The target is human proteasome assembly chaperone 3, a small protein that helps build the proteasome core. The binder, a nanobody, covers a largely hydrophobic face of the target's β-sheet, while its third binding loop, CDR3, runs along an exposed strand near the target's N-terminus.

Target sequence: MEDTPLVISKQKTEVVCGVPTQVVCTAFSSHILVVVTQFGKMGTLVSLEPSSVASDVSKPVLTTKVLLGQDEPLIHVFAKNLVAFVSQEAGNRAVLLAVAVKDKSMEGLKALREVIRVCQVW

Starting nanobody: EVQLVESGGGVVQPGRSLRLSCAASGFTISDDWMHWVRQAPGKGLEWIGNIFTDGSTAYNPSLKSLVTISRDDSTNTLYLQMNSLRAEDTAIYYCARQPLDYSGEVTVTRLYWGKGTLVTVSS

The two are predicted to dock like this:
Amino acid sequence: MEDTPLVISKQKTEVVCGVPTQVVCTAFSSHILVVVTQFGKMGTLVSLEPSSVASDVSKPVLTTKVLLGQDEPLIHVFAKNLVAFVSQEAGNRAVLLAVAVKDKSMEGLKALREVIRVCQVW
Amino acid sequence: EVQLVESGGGVVQPGRSLRLSCAASGFTISDDWMHWVRQAPGKGLEWIGNIFTDGSTAYNPSLKSLVTISRDDSTNTLYLQMNSLRAEDTAIYYCARQPLDYSGEVTVTRLYWGKGTLVTVSS
Repeated sequence: MEDTPLVISKQKTEVVCGVPTQVVCTAFSSHILVVVTQFGKMGTLVSLEPSSVASDVSKPVLTTKVLLGQDEPLIHVFAKNLVAFVSQEAGNRAVLLAVAVKDKSMEGLKALREVIRVCQVW
Repeated sequence: EVQLVESGGGVVQPGRSLRLSCAASGFTISDDWMHWVRQAPGKGLEWIGNIFTDGSTAYNPSLKSLVTISRDDSTNTLYLQMNSLRAEDTAIYYCARQPLDYSGEVTVTRLYWGKGTLVTVSS
């Protein structure tokens, strides 16, 4: 058999603030797909893209867009706090985040970041 | 034994549409996440999109308006509809199965891949 595509995915299910939560990270050439889901749902789909300012490409600004789901200010802040480190560590690759969690508290956010860290594929 | 067989590739003119199929066996297609991925000559793997177990879909933002993923559970088949094809859409197109694991342990998951189907967009 000739070469098959090599795509690594890591996943973990962990109880976060009392709710079983599944995290799945998959690395593609142009972006990292991060899914954080309770109850198997896609939830809100958010694109996080770095923009490079010509004079300082080492500190890109992350632009968030809600591609599917309710577009409210909280989801943008939550998404940036949840996965900005992923884009930064992955050489400023874009992140596509599908997130379906009810508890968007700082406690939950910190726990979710740790699970995403364990599922590092970048 | 899990098998994925893509079909529907070929030579098409720019601006045309094409539908690819991925016939799955050895598992129930609605139990897992399924992806479409492509690889253009000399480039890395580009994620096109996926379909979740509940039928919802997510797409690469750069391709969102050009592609549609669907699934027919009665025939265990995944589809990719591509519209307004351009020369840069020339690639080998793969379907891929993302197994789901509900354990509390970190699982490194190898995606299951088909052999691919070649799409060439050429005048």

All structures here are computed rather than measured, so read every effect on binding as a prediction. Each step tests swaps against the parent sequence, the best design so far. Numbering is sequential along each chain and follows no antibody scheme. Residues belong to the nanobody unless identified as the target's.

## Step 1: Positions 102 and 103

What happens when CDR3 takes two swaps, Tyr102 to Gln and Ser103 to Gly?

Prediction: Affinity is expected to stay about the same, and the parent sequence stands. Residue 102 gives up its contact with target Gln22 and only grazes target Thr13, while Gly103 gains a backbone hydrogen bond to that threonine. The gains and losses may cancel.

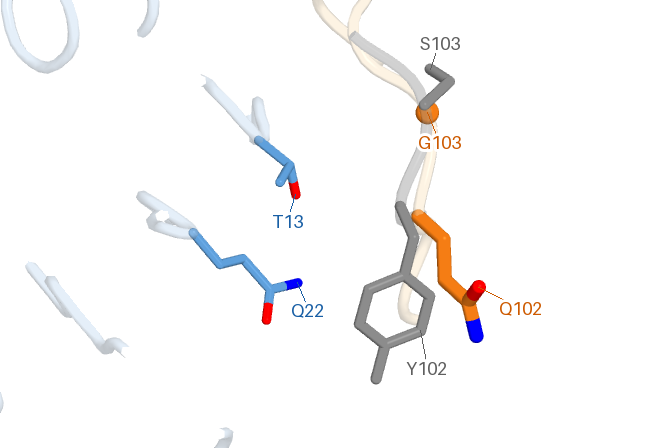
Ser103 to Gly and Tyr102 to Gln beside target Thr13 and Gln22, with old side chains gray, new ones orange and target residues blue. These views use one predicted model apiece and draw its polar contacts as dashes; some don't hold up in repeat predictions, and the text doesn't count them.

## Step 2: Positions 57 and 107

How does the design respond to Thr57 to Val in CDR2 and Thr107 to Tyr in CDR3?

Prediction: The pair is expected to enhance affinity slightly, and both swaps are kept. Tyr107 preserves the backbone pairing with target Gln11 and now also rests against that residue. Val57, like the threonine, only brushes target Met42 and Leu68. The broad tyrosine ring is a plausible contributor, though neither swap is tested alone.

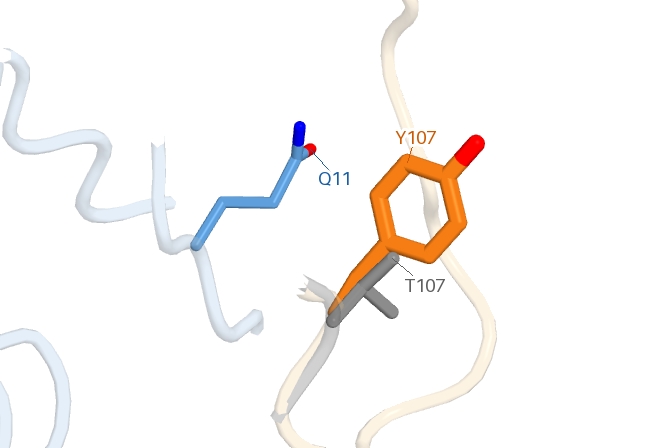
Thr107 to Tyr beside target Gln11.

## Step 3: Positions 98 and 110

What follows from two aromatic swaps in CDR3, Gln98 to Trp and Arg110 to Phe?

Prediction: The calculation strongly disfavors them, and they are dropped. Trp98 retains a hydrogen bond to target Ser9 and reaches target Val24, Thr26, Phe28 and Leu33. Phe110 touches target Ile8 as well as Leu6. However, Trp47, Phe52 and Ser56 lose contacts, suggesting that the added bulk disturbs the fit elsewhere.

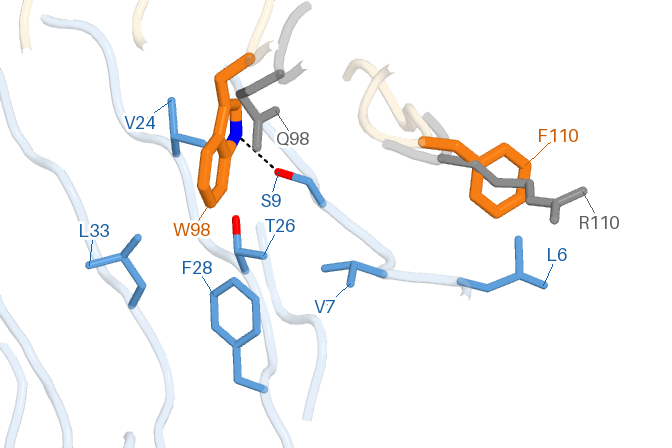
Gln98 to Trp and Arg110 to Phe among target Leu6, Ser9, Val24, Thr26, Phe28 and Leu33.

## Step 4: Positions 98 and 104

What do Gln98 to Thr and Gly104 to Gln do in CDR3?

Prediction: They are expected to enhance affinity, and both enter the parent sequence. The shorter Thr98 loses the hydrogen bond to target Ser9 and makes only light contact. Gln104 keeps the backbone bond to target Lys12, and neighboring Ser103 now pairs with the backbone of target Thr13. The loop may lie better along the strand, with either swap or both responsible.

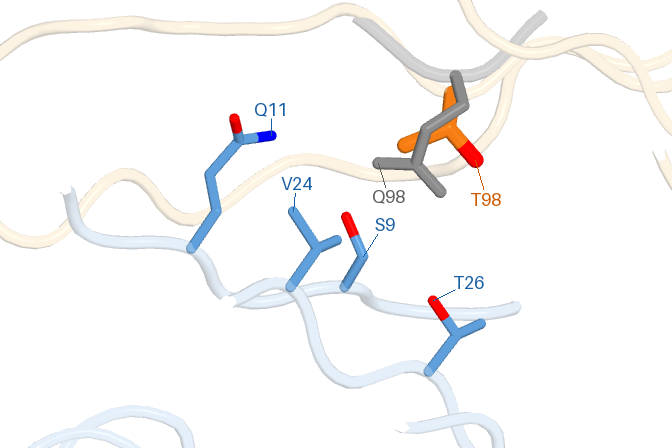
Gln98 to Thr near target Ser9, Gln11, Val24 and Thr26.

## Step 5: Positions 56, 58, 101 and 108

How do Ser56 to Phe and Ala58 to Ile in CDR2 fare alongside Asp101 to Asn and Val108 to Glu in CDR3?

Prediction: The set is slightly favored by the calculation and carried forward. Phe56 extends from target Met42 to Leu68, a hydrophobic patch suited to its ring, and Ile58 stays against target Leu45. Asn101 keeps backbone bonds to target Gln11 and Gln22 but packs less against the former. Glu108 adds target Ile8 and may complement the charge of target Lys10.

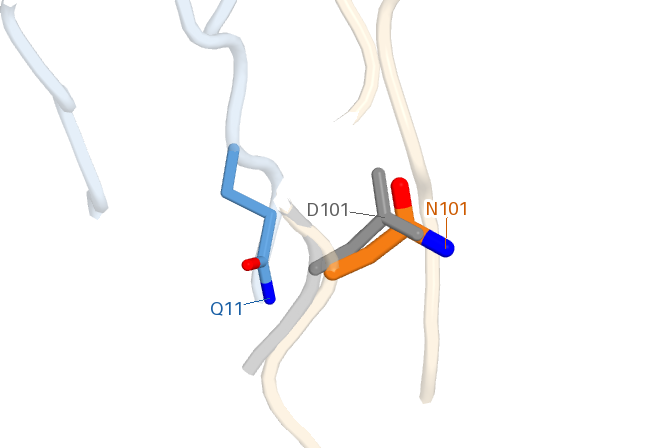
Asp101 to Asn beside target Gln11.

## Step 6: Positions 56, 58, 101 and 107

What if Phe56 to Ser, Ile58 to Ala, Asn101 to Asp and Tyr107 to Thr restore four starting residues?

Prediction: This is expected to reduce affinity, so the parent sequence stays. Ser56 no longer reaches target Leu68, and Thr107 keeps only its backbone bond to target Gln11. Ala58 still meets target Leu45. Asp101 regains packing against target Gln11, apparently too little to compensate.

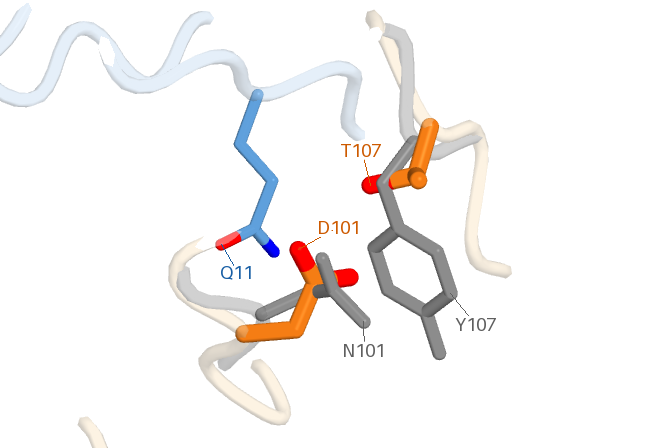
Asn101 to Asp and Tyr107 to Thr around target Gln11.

## Step 7: Positions 105 and 107

What comes of moving a tyrosine within CDR3, through Glu105 to Tyr and Tyr107 to Gln?

Prediction: Computed affinity hardly changes, and neither swap is kept. Residue 105 remains at the fringe of target Gln11 and Lys12. Gln107 loses the ring's contact with target Gln11 but holds the backbone pairing, so the ring seems dispensable in this combination.

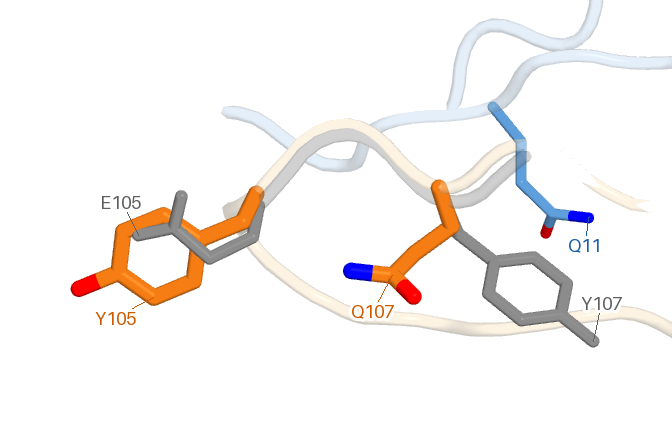
Tyr107 to Gln and Glu105 to Tyr near target Gln11.

## Step 8: Positions 56 and 59

How does CDR2 take Phe56 to Val with Tyr59 to Met?

Prediction: The calculation shows no real preference, leaving the parent sequence in place. Val56 touches target Met42 but falls short of Leu68. Met59 skims target Leu45 and Leu96, where the tyrosine has no lasting contact. Reaching target Leu68 therefore appears optional here.

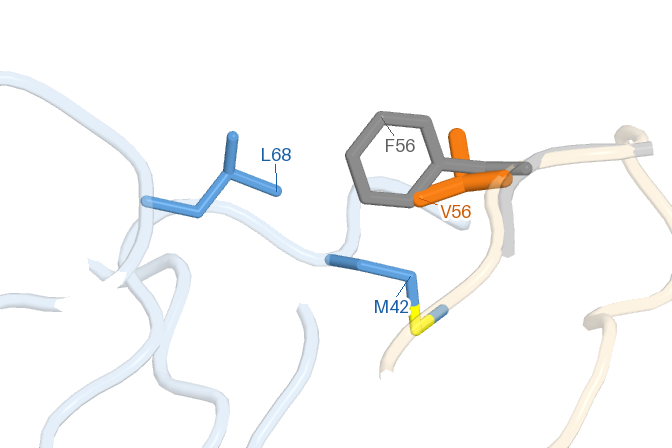
Phe56 to Val beside target Met42 and Leu68.

## Step 9: Positions 52 and 103

What is the effect of Phe52 to Ile in CDR2 and Ser103 to Gly in CDR3?

Prediction: Expected affinity is about level, and the swaps are set aside. Ile52 holds target Met42 but loses Val35, while Ile58 picks up target Leu33, perhaps in compensation. Gly103 maintains the backbone bond to target Thr13, which needs no side chain.

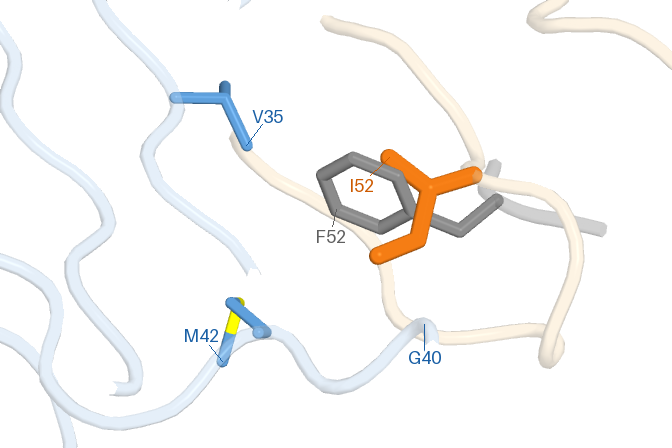
Phe52 to Ile near target Val35, Gly40 and Met42.

## Step 10: Positions 104 and 108

What happens when Gln104 to Asp and Glu108 to Ile relocate a negative charge in CDR3?

Prediction: Little change in affinity is expected, and the parent sequence remains. Asp104 makes the same backbone bond to target Lys12. Ile108 stays against target Lys10 but leaves Ile8, which the nanobody's Arg110 now contacts. An acid at 108 thus seems not to be essential.

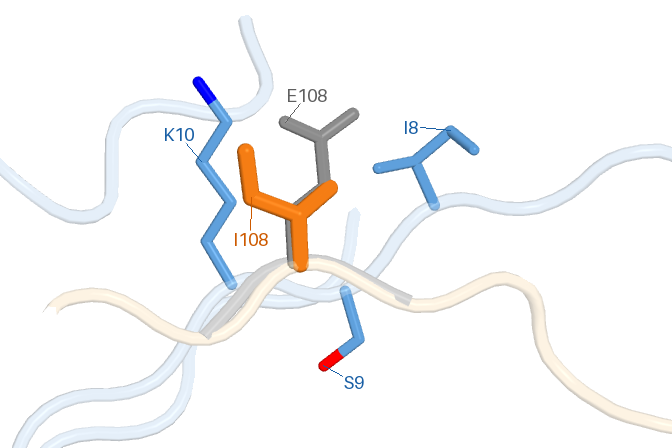
Glu108 to Ile beside target Ile8, Ser9 and Lys10.

## Step 11: Positions 104 and 107

Where do Gln104 to Gly and Tyr107 to Glu take the design?

Prediction: The pair is disfavored by the calculation and discarded. Both positions keep their backbone bonds, but Glu107 lacks the tyrosine's packing against target Gln11. Asn101 loses its bond to target Gln22, and Val106 slips from target Lys10 and Lys12, which suggests a looser loop.

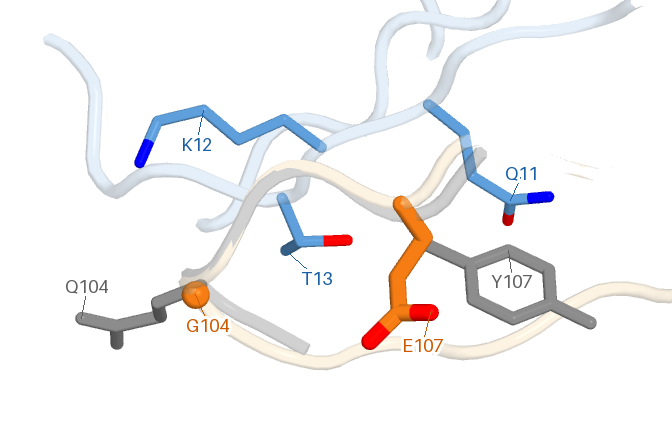
Tyr107 to Glu and Gln104 to Gly along target Gln11, Lys12 and Thr13.

## Step 12: Positions 104 and 108

What if Gln104 to Gly is paired with Glu108 to Val?

Prediction: These swaps are expected to reduce affinity and are not kept. Gly104 still bonds to target Lys12, but Val108 loses target Ile8 and Val106 loses target Lys10. Greater flexibility and thinner contact along the strand may both contribute.

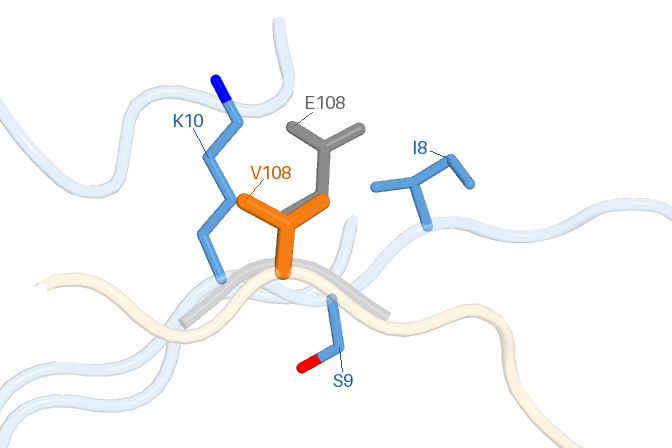
Glu108 to Val beside target Ile8, Ser9 and Lys10.

## Step 13: Positions 102 and 108

How do two amides in CDR3 fare, Tyr102 to Asn and Glu108 to Gln?

Prediction: The calculation slightly disfavors them, so the parent sequence holds. Residue 102 trades contact with target Gln22 for a hydrogen bond to target Thr13. Gln108 still lies against target Ile8 and Lys10 but has no charge to attract the lysine. Either difference could explain the small cost.

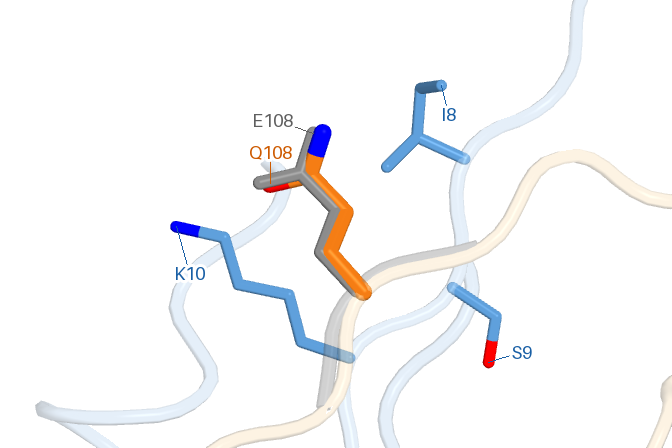
Glu108 to Gln beside target Ile8, Ser9 and Lys10.

## Step 14: Positions 33 and 101

What results from Trp33 to Leu in CDR1 and Asn101 to Thr in CDR3?

Prediction: Modeled affinity is much the same, and neither is adopted. Tryptophan covers target Val24 and Val35, whereas the smaller leucine scarcely reaches the first. Thr101 loses the backbone bond to target Gln22 but adds a hydrogen bond and packing with target Gln11, possibly balancing the losses.

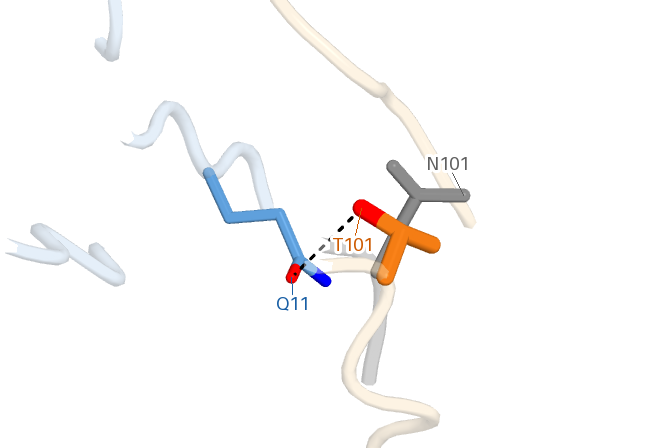
Asn101 to Thr beside target Gln11.

## Step 15: Positions 54, 104, 105 and 108

What does Asp54 to Ser in CDR2 do together with Gln104 to Gly, Glu105 to Thr and Glu108 to Val?

Prediction: The calculation rates this about even with the parent sequence, which stays. Ser54 loses a faint contact with target Gly40, Thr105 remains peripheral, and Val108 again leaves target Ile8. Since the set contains the pair disfavored in step 12, Ser54 or Thr105 may offset that cost, although the contacts do not show how.

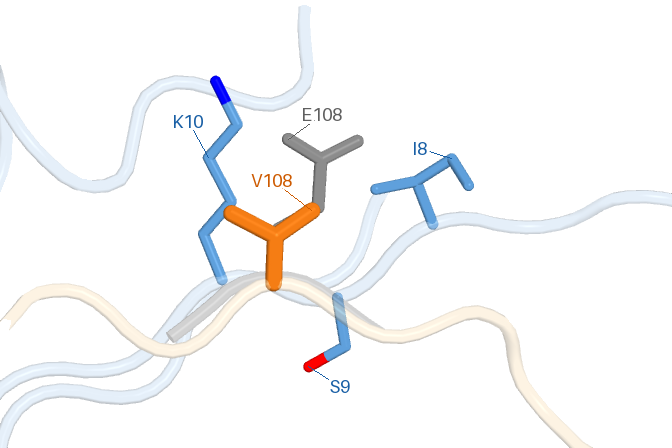
Glu108 to Val near target Ile8, Ser9 and Lys10.

## Step 16: Positions 101 and 103

How does CDR3 respond to Asn101 to Glu and Ser103 to Ala?

Prediction: The pair is expected to reduce affinity slightly and is left behind. Glu101 keeps the backbone bonds to target Gln11 and Gln22, and Ala103 still pairs with target Thr13. These unchanged contacts do not explain the decline.

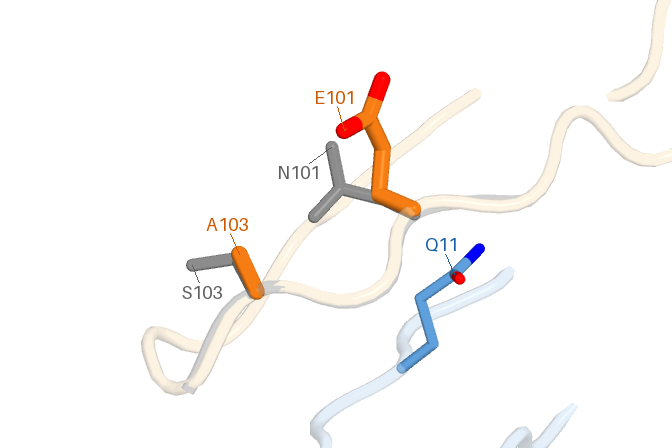
Asn101 to Glu and Ser103 to Ala near target Gln11.

## Step 17: Positions 108 and 110

What happens with Glu108 to Phe and Arg110 to Trp in CDR3?

Prediction: They are disfavored by the calculation, and the parent sequence continues. Phe108 meets target Ile8 and Lys10 as glutamate does, and Trp110 spreads from target Leu6 to Ile8. Next door, Leu111 loses target Phe28. The rings may shift the loop, or the removed charges may matter.

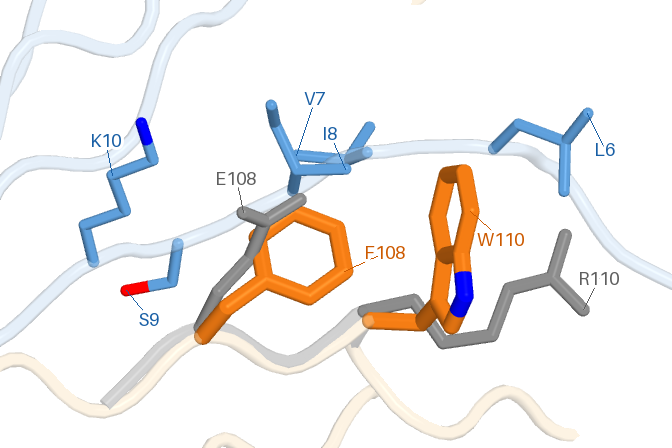
Arg110 to Trp and Glu108 to Phe along target Leu6 through Lys10.

## Step 18: Positions 33, 104, 107 and 108

What if Trp33 to Tyr in CDR1 accompanies Gln104 to Gly, Tyr107 to Thr and Glu108 to Val?

Prediction: No clear change in affinity is expected, and the set is not retained. Tyr33 covers target Val24 and Val35 as tryptophan does. Gly104 loses its bond to target Lys12, Thr107 its packing against target Gln11, and Val108 its contact with target Ile8. Given step 12, Tyr33 may be compensating, but its effect is not isolated.

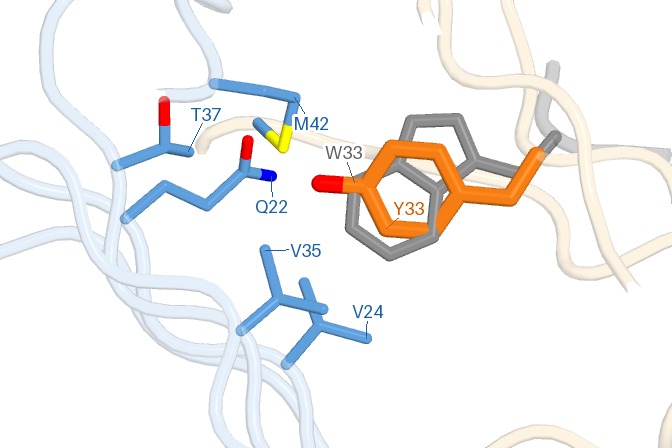
Trp33 to Tyr among target Gln22, Val24, Val35, Thr37 and Met42.

## Step 19: Positions 33, 102 and 105

How does Trp33 to Tyr fare with Tyr102 to Gln and Glu105 to Thr?

Prediction: The combination is expected to enhance affinity, and all three swaps are kept. Tyr33 holds target Val24 and Val35, Gln102 eases away from target Gln22, and Thr105 remains marginal. Asp54 gains a hydrogen bond to the backbone of target Met42, as it also does in steps 14 and 18. A residue smaller than tryptophan at 33 may let CDR2 settle closer, though the credit belongs to the set.

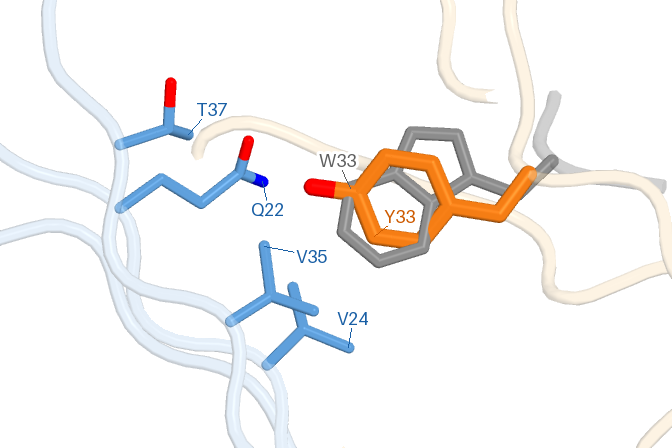
Trp33 to Tyr among target Gln22, Val24, Val35 and Thr37.

## The resulting design

Step 19 gives the best design overall, combining the swaps from steps 2, 4, 5 and 19. The calculation strongly favors it over the start, and its interface is predicted with confidence.

Final nanobody: EVQLVESGGGVVQPGRSLRLSCAASGFTISDDYMHWVRQAPGKGLEWIGNIFTDGFVIYNPSLKSLVTISRDDSTNTLYLQMNSLRAEDTAIYYCARTPLNQSQTVYETRLYWGKGTLVTVSS

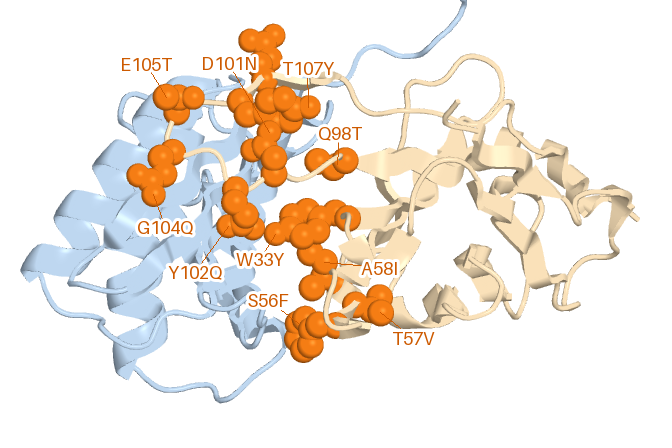
The whole final complex, with the target pale blue, the nanobody pale orange and side chains that differ from the start as orange spheres.

## What this target wants

The predictions favor a CDR3 that pairs with the target's exposed strand. Ser103, Tyr107, Thr109 and Leu111 bond backbone to backbone with target Thr13, Gln11, Ser9 and Val7, respectively. Side chains along this stretch have some latitude. The favored combination has a small Thr98, neutral amides at 101 and 104, Tyr107 against target Gln11, and Glu108 beside target Ile8 and Lys10.

On the sheet face, the predictions favor aromatic and aliphatic cover. Tyr33 lies over target Val24 and Val35, Phe52 and Phe56 flank target Met42, and Ile58 meets target Leu45, although smaller hydrophobic residues are tolerated at 33, 52 and 56. In the framework, Trp47 contacts target Phe28 and Leu96, while Leu45 and Trp113 hold target Pro5. These three are never varied, so their role is inferred from structure alone.

The predictions argue against combinations that put tryptophan at 98 or an aromatic ring at 110, even when those residues gain contacts. They also advise caution with glycine at 104 and glutamate at 101 or 107, which appear as swaps only in neutral or disfavored sets. Added bulk seems most useful where it leaves the strand pairing and neighboring contacts intact.